The target is a DUF3151 domain-containing protein from Actinomycetes.

Target sequence: MTNLLGEPPETFLPVDPGAAELATGTSPQAVASTTPDSVLAWALLAQDALDDGRDLEGYAFARTAYHRSLDSLRRNGWKGHGPVPWSYEPNQGFLRSLAVLATGSERLGDDAEAHRCREFLHESSPEAYAELVR

Starting binder, a nanobody numbered sequentially along its chain: EVKLVESGGGLVQPGGSLRLSCAASGSIRDMYLMGWYRQTPGKQRDLVADIEIDGSTDYGDSVKGRFTISRDNTKNTVYLQMNSLKPEDTAVYYCYGFQEDTGAYWGQGTQVTVSS

Predicted starting complex, target first:
């Protein structure tokens, strides 16, 4: 997709630094401990905690994933908005971080933050929103 | 919640100058990115200029060398100095900001018209 008419260009992140190790079956906790700049590892750890009902831990892990993802977006030309396509696998950590932060925020009663994260997710990738928001 | 309000737009002759201001209702000290987009009727918004929290700037190709963006965190204001204005610069200019914890903000826009 091109943004020749003035929308921000799509952002394509580098391969997540934890992706290879996660693919071998290493737990998200182990990967986050040894490779703490892995957005994907933190996002998966957040999802695991939320699935277990450990809401405060899940929220904290989601917040970590989110801020790590902003650092990565910033280094790769992101302008604070614009498409971050879900179909491009290295982008999925960021998009997952928004979904888990929304869920974590909602569970802690921060409905405004939950709404913001879901809107941000949808604006970044409607496909990711459809995949991740249930 | 931060509200962004643009000012300084108006009618100016080709070759003239304008200075746009974007006043924020709260602190911009932690704003990751602030900037200006412009839009002509029937077209999508174009990046004019942005400035990151660390002072790094970026400009649209058509305005490089003519426009300068700056931010004043003590006044919670972002400025766009527009020099050597051309009819092609006629547009509604929107202030934009992104704060990591609260998201994106857009102003309501200010009209700039470059015409004799």
């Amino acid at each position: 997709m091109t943004n020749l008419l003035g929308e921000p260009p799509e952002t394509f992140l580098p391969v997540d630094p934890g992706a290879a190790e996660l693919a071998t079956g290493t737990s998200p906790q182990a990967v986050a401990s040894t490779t703490p700049d892995s957005v994907l590892a933190w996002a998966l750890l957040a999802q695991d905690a939320l699935d277990d009902g450990r809401d405060l831990e899940g929220y904290a892990f989601a917040r970590t994933a989110y801020h790590r993802s902003l650092d990565s977006l910033r280094r790769n030309g992101w302008k604070g908005h614009g498409p971050v396509p879900w179909s491009y696998e290295p982008n999925q950590g960021f998009l997952r971080s928004l979904a888990v932060l929304a869920t974590g925020s909602e569970r802690l009663g921060d409905d405004a933050e939950a709404h913001r994260c879901r809107e941000f997710l949808h604006e970044s990738s409607p496909e990711a929103y459809a995949e991740l928001v249930r | 919640e931060v509200k962004l309000v643009e000012s300084g737009g108006g009618l100016v002759q080709p070759g003239g100058s304008l200075r746009l201001s974007c006043a924020a209702s709260g602190s911009i000290r932690d704003m990751y990115l602030m900037g200006w987009y412009r839009q002509t009727p029937g077209k999508q918004r174009d990046l004019v200029a942005d400035i990151e929290i660390d002072g790094s700037t970026d400009y649209g190709d058509s305005v490089k060398g003519r426009f300068t963006i700056s931010r004043d965190n003590t006044k919670n204001t972002v400025y766009l100095q527009m020099n050597s204005l051309k009819p092609e610069d006629t547009a509604v200019y929107y202030c934009y900001g992104f704060q990591e914890d609260t998201g994106a903000y857009w102003g309501q826009g200010t009209q700039v018209t470059v015409s004799s």

All the structures and binding changes here come from computational predictions of the interface, and none has been measured.

## Y32W

What would you expect Y32W, in the binder's CDR1, to do to the strength of binding, if anything? It is predicted to strengthen it compared with the starting design.

Y32 rests against the target's R74 and W78, and tryptophan keeps the same partners. Its larger ring system probably offers more surface to the flat, charged end of the arginine and to the target's own tryptophan. W32 is carried forward.

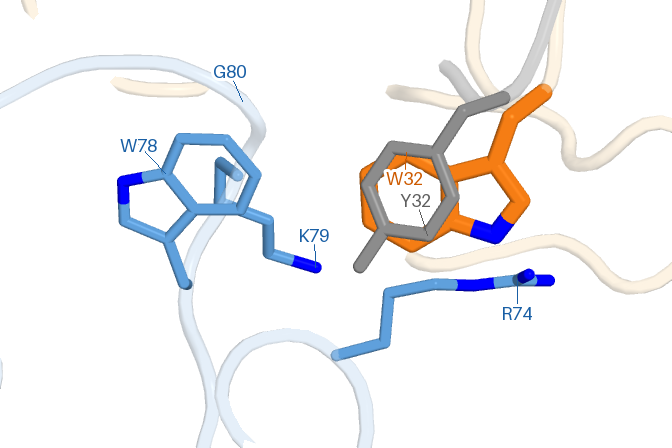
Y32W beside the target's R74, W78, K79 and G80, with the old side chain in gray, the new one in orange and target residues in blue. Each close-up shows one of several predicted models, with close polar atoms joined by dashes; the text counts only contacts that most of the models share.

## D101K

May I ask whether D101K, in CDR3, is bad news for binding? Yes, it is predicted to bind worse than the best design so far.

The binder's D101 makes a hydrogen bond to the target's H67 and a backbone hydrogen bond to R116; in the starting design it also pairs with R63. The lysine design cannot be placed on the target with confidence, so its contacts are unknown. A positive charge is plausibly unwelcome so near these arginines. D101 stays.

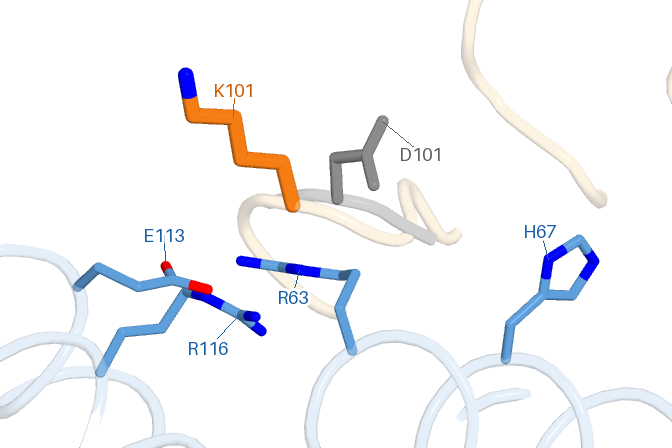
D101K with the target's R63, H67, E113 and R116.

## F98Y

Is the F98Y design worth pursuing for binding? No, it is predicted to bind far worse.

F98, in CDR3, nestles among the target's L70, W78, G80 and F120. Tyrosine adds only a hydroxyl, yet no reliable bound arrangement emerges. The likely reason is that this largely nonpolar pocket has neither room nor a hydrogen-bonding partner for the extra group. The binder keeps F98.

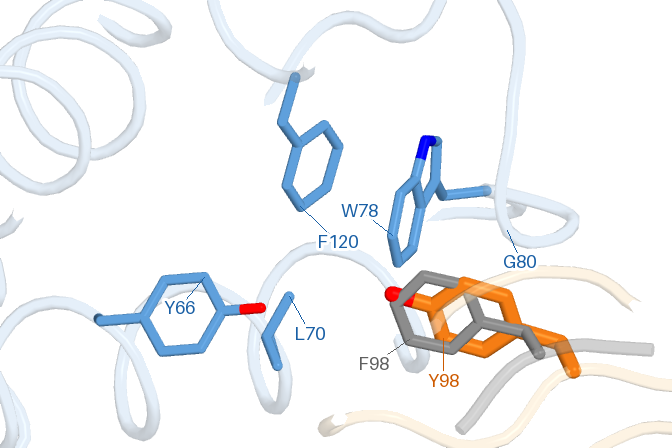
F98Y among the target's Y66, L70, W78, G80 and F120.

## E100D

How would you expect E100D, also in CDR3, to affect binding? It probably strengthens it, according to the prediction.

The binder's E100 makes a backbone hydrogen bond to the target's Y66, lies against L70 and forms a salt bridge with R74, but it also sits near the target's negatively charged D71. Aspartate, one carbon shorter, keeps the favorable contacts without that close approach. Less repulsion between like charges may explain the gain. D100 joins W32 in the best design so far.

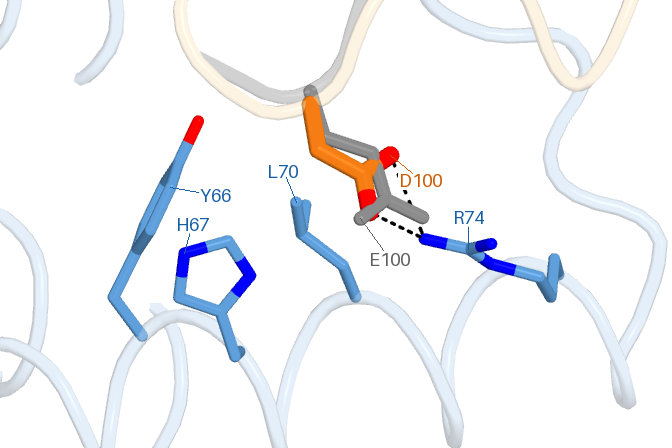
E100D next to the target's Y66, H67, L70 and R74.

## W32E

Would W32E be bad news for the binder? Yes, modelled binding is weaker.

Glutamate still touches the target's R74 but forms no salt bridge with it, and it loses tryptophan's contact with W78. Elsewhere, the binder's Y96 gains packing and a hydrogen bond with the target's G80, while the binder's D50 stops packing against K79 and its D100 comes close to the target's D71. These shifts blur the cause, but position 32 appears to need a broad ring more than a charge opposite to the arginine's. W32 is retained.

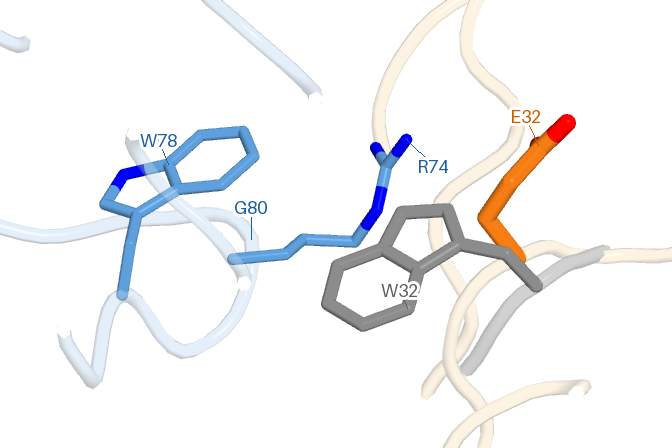
W32E with the target's R74, W78 and G80.

## W32Y

Is W32Y, which restores the original residue, worth pursuing? No, its computed binding is worse than that of the best design so far.

This time, with D100 in the binder, tyrosine both lies against the target's R74 and hydrogen-bonds to it, but it lacks tryptophan's contact with W78. The hydrogen bond apparently does not make up for the smaller ring. Tryptophan is thus favored over tyrosine with either acid at position 100, and it stays.

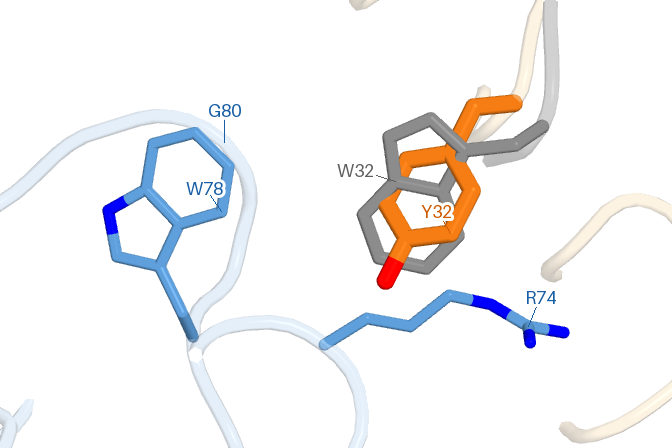
W32Y near the target's R74, W78 and G80.

## T102A

What, if anything, would you expect T102A in CDR3 to do to binding? Probably nothing, as the prediction is about the same.

The binder's T102 only grazes the target's R116, and so does alanine. The binder's D50 loses its packing against the target's K79, at no evident cost. Threonine's hydroxyl and branched shape seem to contribute little here. With no gain, the mutation is not adopted.

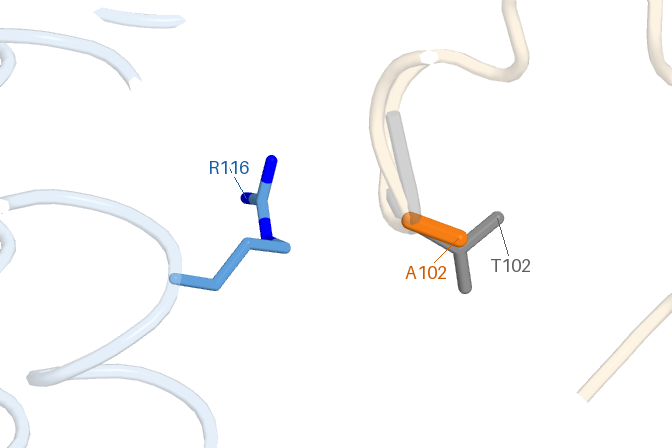
T102A and the target's R116.

## G103R

Might I ask whether G103R, one step further along CDR3, is bad news? Yes, predicted binding falls sharply.

The binder's G103 makes only glancing contact with the target's R116, and with arginine in its place the binder finds no convincing position on the target. Repulsion from R116 is one possibility. Glycine also fits tight spaces and allows backbone bends that other residues resist, so bulk or loop shape could be responsible. G103 is kept.

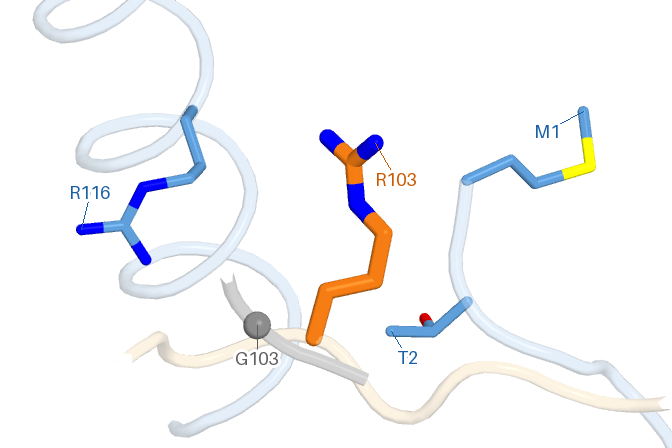
G103R, laid onto the earlier design's pose, with the target's M1, T2 and R116.

## G103E

Is the opposite charge, G103E, worth pursuing? No, it too is expected to bind far worse.

Glutamate could in principle pair with the target's R116, which glycine scarcely reaches, but again the complex cannot be modelled with confidence. Since both charges fare badly, repulsion alone is a poor explanation. Lack of room or a need for glycine's flexibility would fit both results, and glycine remains.

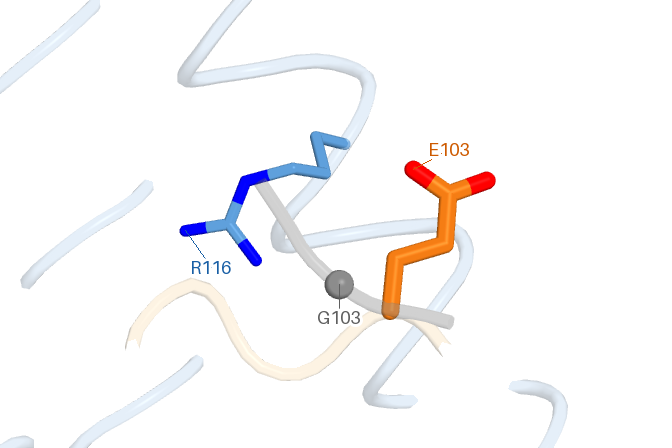
G103E and the target's R116.

## L33I

What do you expect L33I, in CDR1, to do to the strength of binding? The prediction is that it strengthens it.

Leucine and isoleucine both lie against the target's K79, whose long hydrocarbon stem suits a nonpolar neighbor. The difference appears next door, where the binder's W32 now touches K79 as well. Isoleucine branches closer to the backbone and may settle the loop so that the tryptophan fits more closely. I33 is carried forward with W32 and D100.

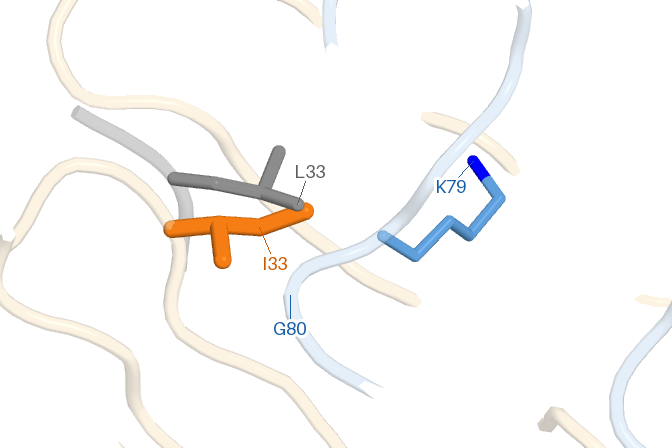
L33I beside the target's K79 and G80.

## D100L

Is D100L bad news for binding, if you don't mind my asking? Yes, the predicted loss is large.

Leucine keeps the backbone hydrogen bond to the target's Y66 and the packing against L70, but it cannot form aspartate's salt bridge with R74. Losing that charge pair probably matters, and a bulky nonpolar group may also sit poorly beside the arginine. D100 stays.

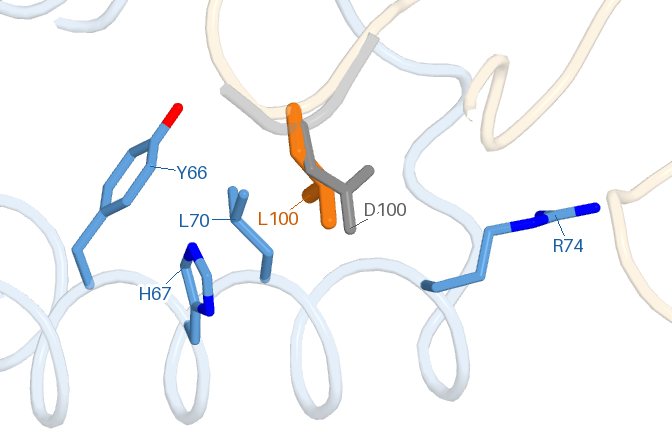
D100L with the target's Y66, H67, L70 and R74.

## T102S

Does T102S make a design worth pursuing? Not for binding, which is predicted to be essentially unchanged.

Serine keeps threonine's hydroxyl and drops its methyl group, and like threonine it just brushes the target's R116. Together with the alanine result, this suggests that the binder's position 102 is indifferent among small side chains. T102 is left in place.

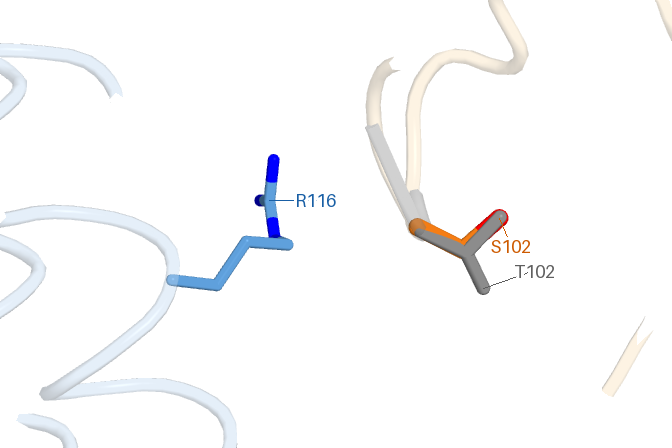
T102S and the target's R116.

## D100S

What effect would you expect from D100S? It is predicted to weaken binding.

Serine preserves the backbone hydrogen bond to the target's Y66 but gives up both the salt bridge with R74 and the contact with L70. Both uncharged replacements fall behind aspartate, which supports a role for the salt bridge. Serine costs less than leucine despite keeping fewer contacts, so the contacts alone do not explain their order; a small polar group may simply be easier to accommodate. The binder keeps D100.

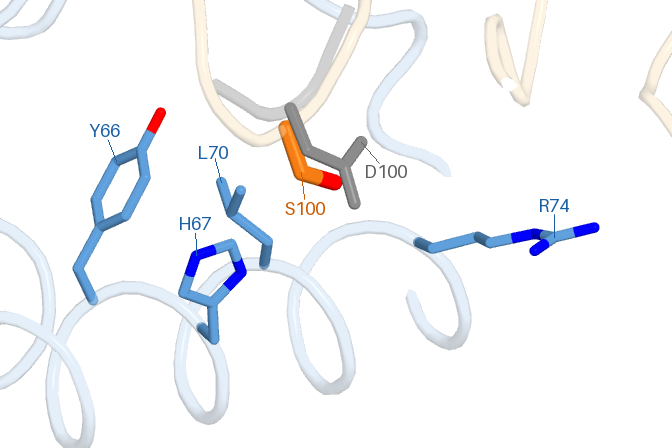
D100S with the target's Y66, H67, L70 and R74.

## I53S

Could I ask whether I53S, in CDR2, is bad news? No, it is neither good nor bad for predicted binding.

Neither isoleucine nor serine makes a lasting contact with the target from this position. That is probably why exchanging a nonpolar side chain for a small polar one makes so little difference. I53 remains.

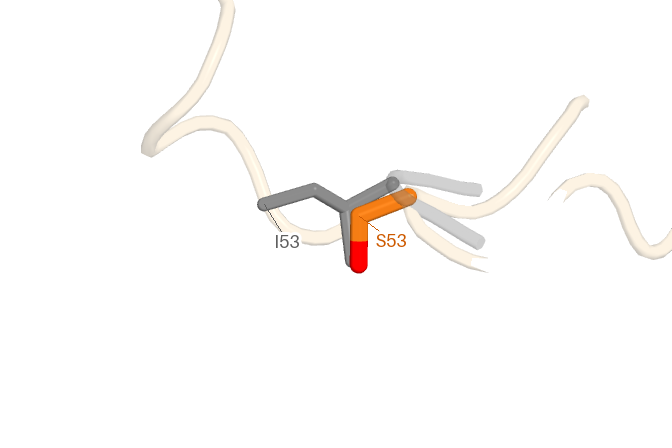
I53S, with no target residue near enough to be drawn.

## G103A

Is the G103A design worth pursuing? No, it is predicted to bind much worse.

Where glycine skims the target's R116, alanine presses against F120. Meanwhile the binder's D101 loses its hydrogen bond to the target's H67, and the binder's W32 loses contact with K79. A single methyl group thus seems enough to shift the binder. Alanine, arginine and glutamate all carry a heavy predicted cost, pointing to a need for glycine's small size or backbone freedom. G103 stays.

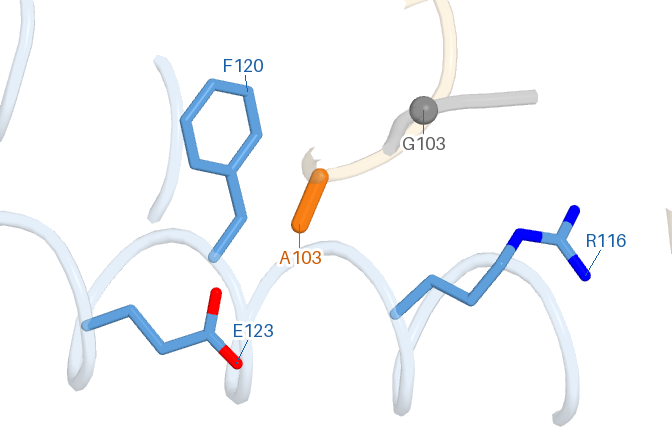
G103A with the target's R116, F120 and E123.

## What the predictions favor

The best design overall combines Y32W, L33I and E100D. It is predicted to bind far better than the starting design, although confidence in its modelled interface is only moderate.

Final sequence: EVKLVESGGGLVQPGGSLRLSCAASGSIRDMWIMGWYRQTPGKQRDLVADIEIDGSTDYGDSVKGRFTISRDNTKNTVYLQMNSLKPEDTAVYYCYGFQDDTGAYWGQGTQVTVSS

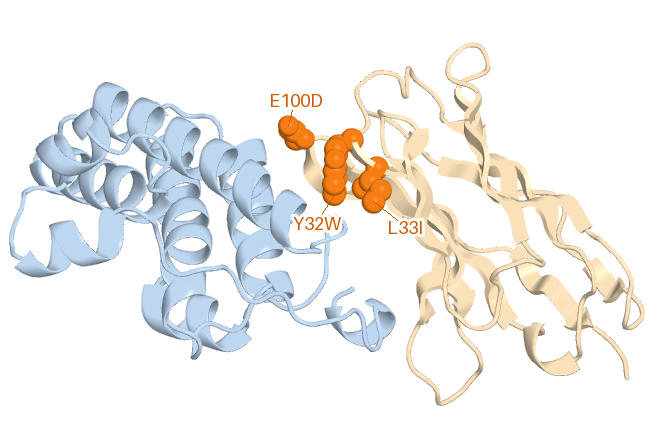
The whole final complex, with the target in pale blue, the binder in pale orange and the side chains that differ from the start as orange spheres.

In CDR1, the predictions favor a large aromatic at position 32, with tryptophan spanning the target's R74, W78 and K79, and isoleucine at 33 against K79. In CDR3, they favor phenylalanine at 98 for the pocket formed by the target's L70, W78, G80 and F120. They also favor aspartate at 100, pairing with the target's R74, aspartate at 101, hydrogen-bonding to H67, and glycine at 103.

Other modelled contacts are untested by mutation. The binder's D50 and D58 form salt bridges with the target's K79, and its L47 lies against the same lysine. The binder's Y37, Y96 and W106 gather around the target's H81, while its R45 reaches L4 and L5.

The changes to avoid, by these predictions, are a smaller side chain at binder position 32, an added hydroxyl at 98, a longer acid or an uncharged residue at 100, a positive charge at 101 and even a small side chain at 103. Positions 53 and 102 tolerate the small residues tried but offer no expected gain.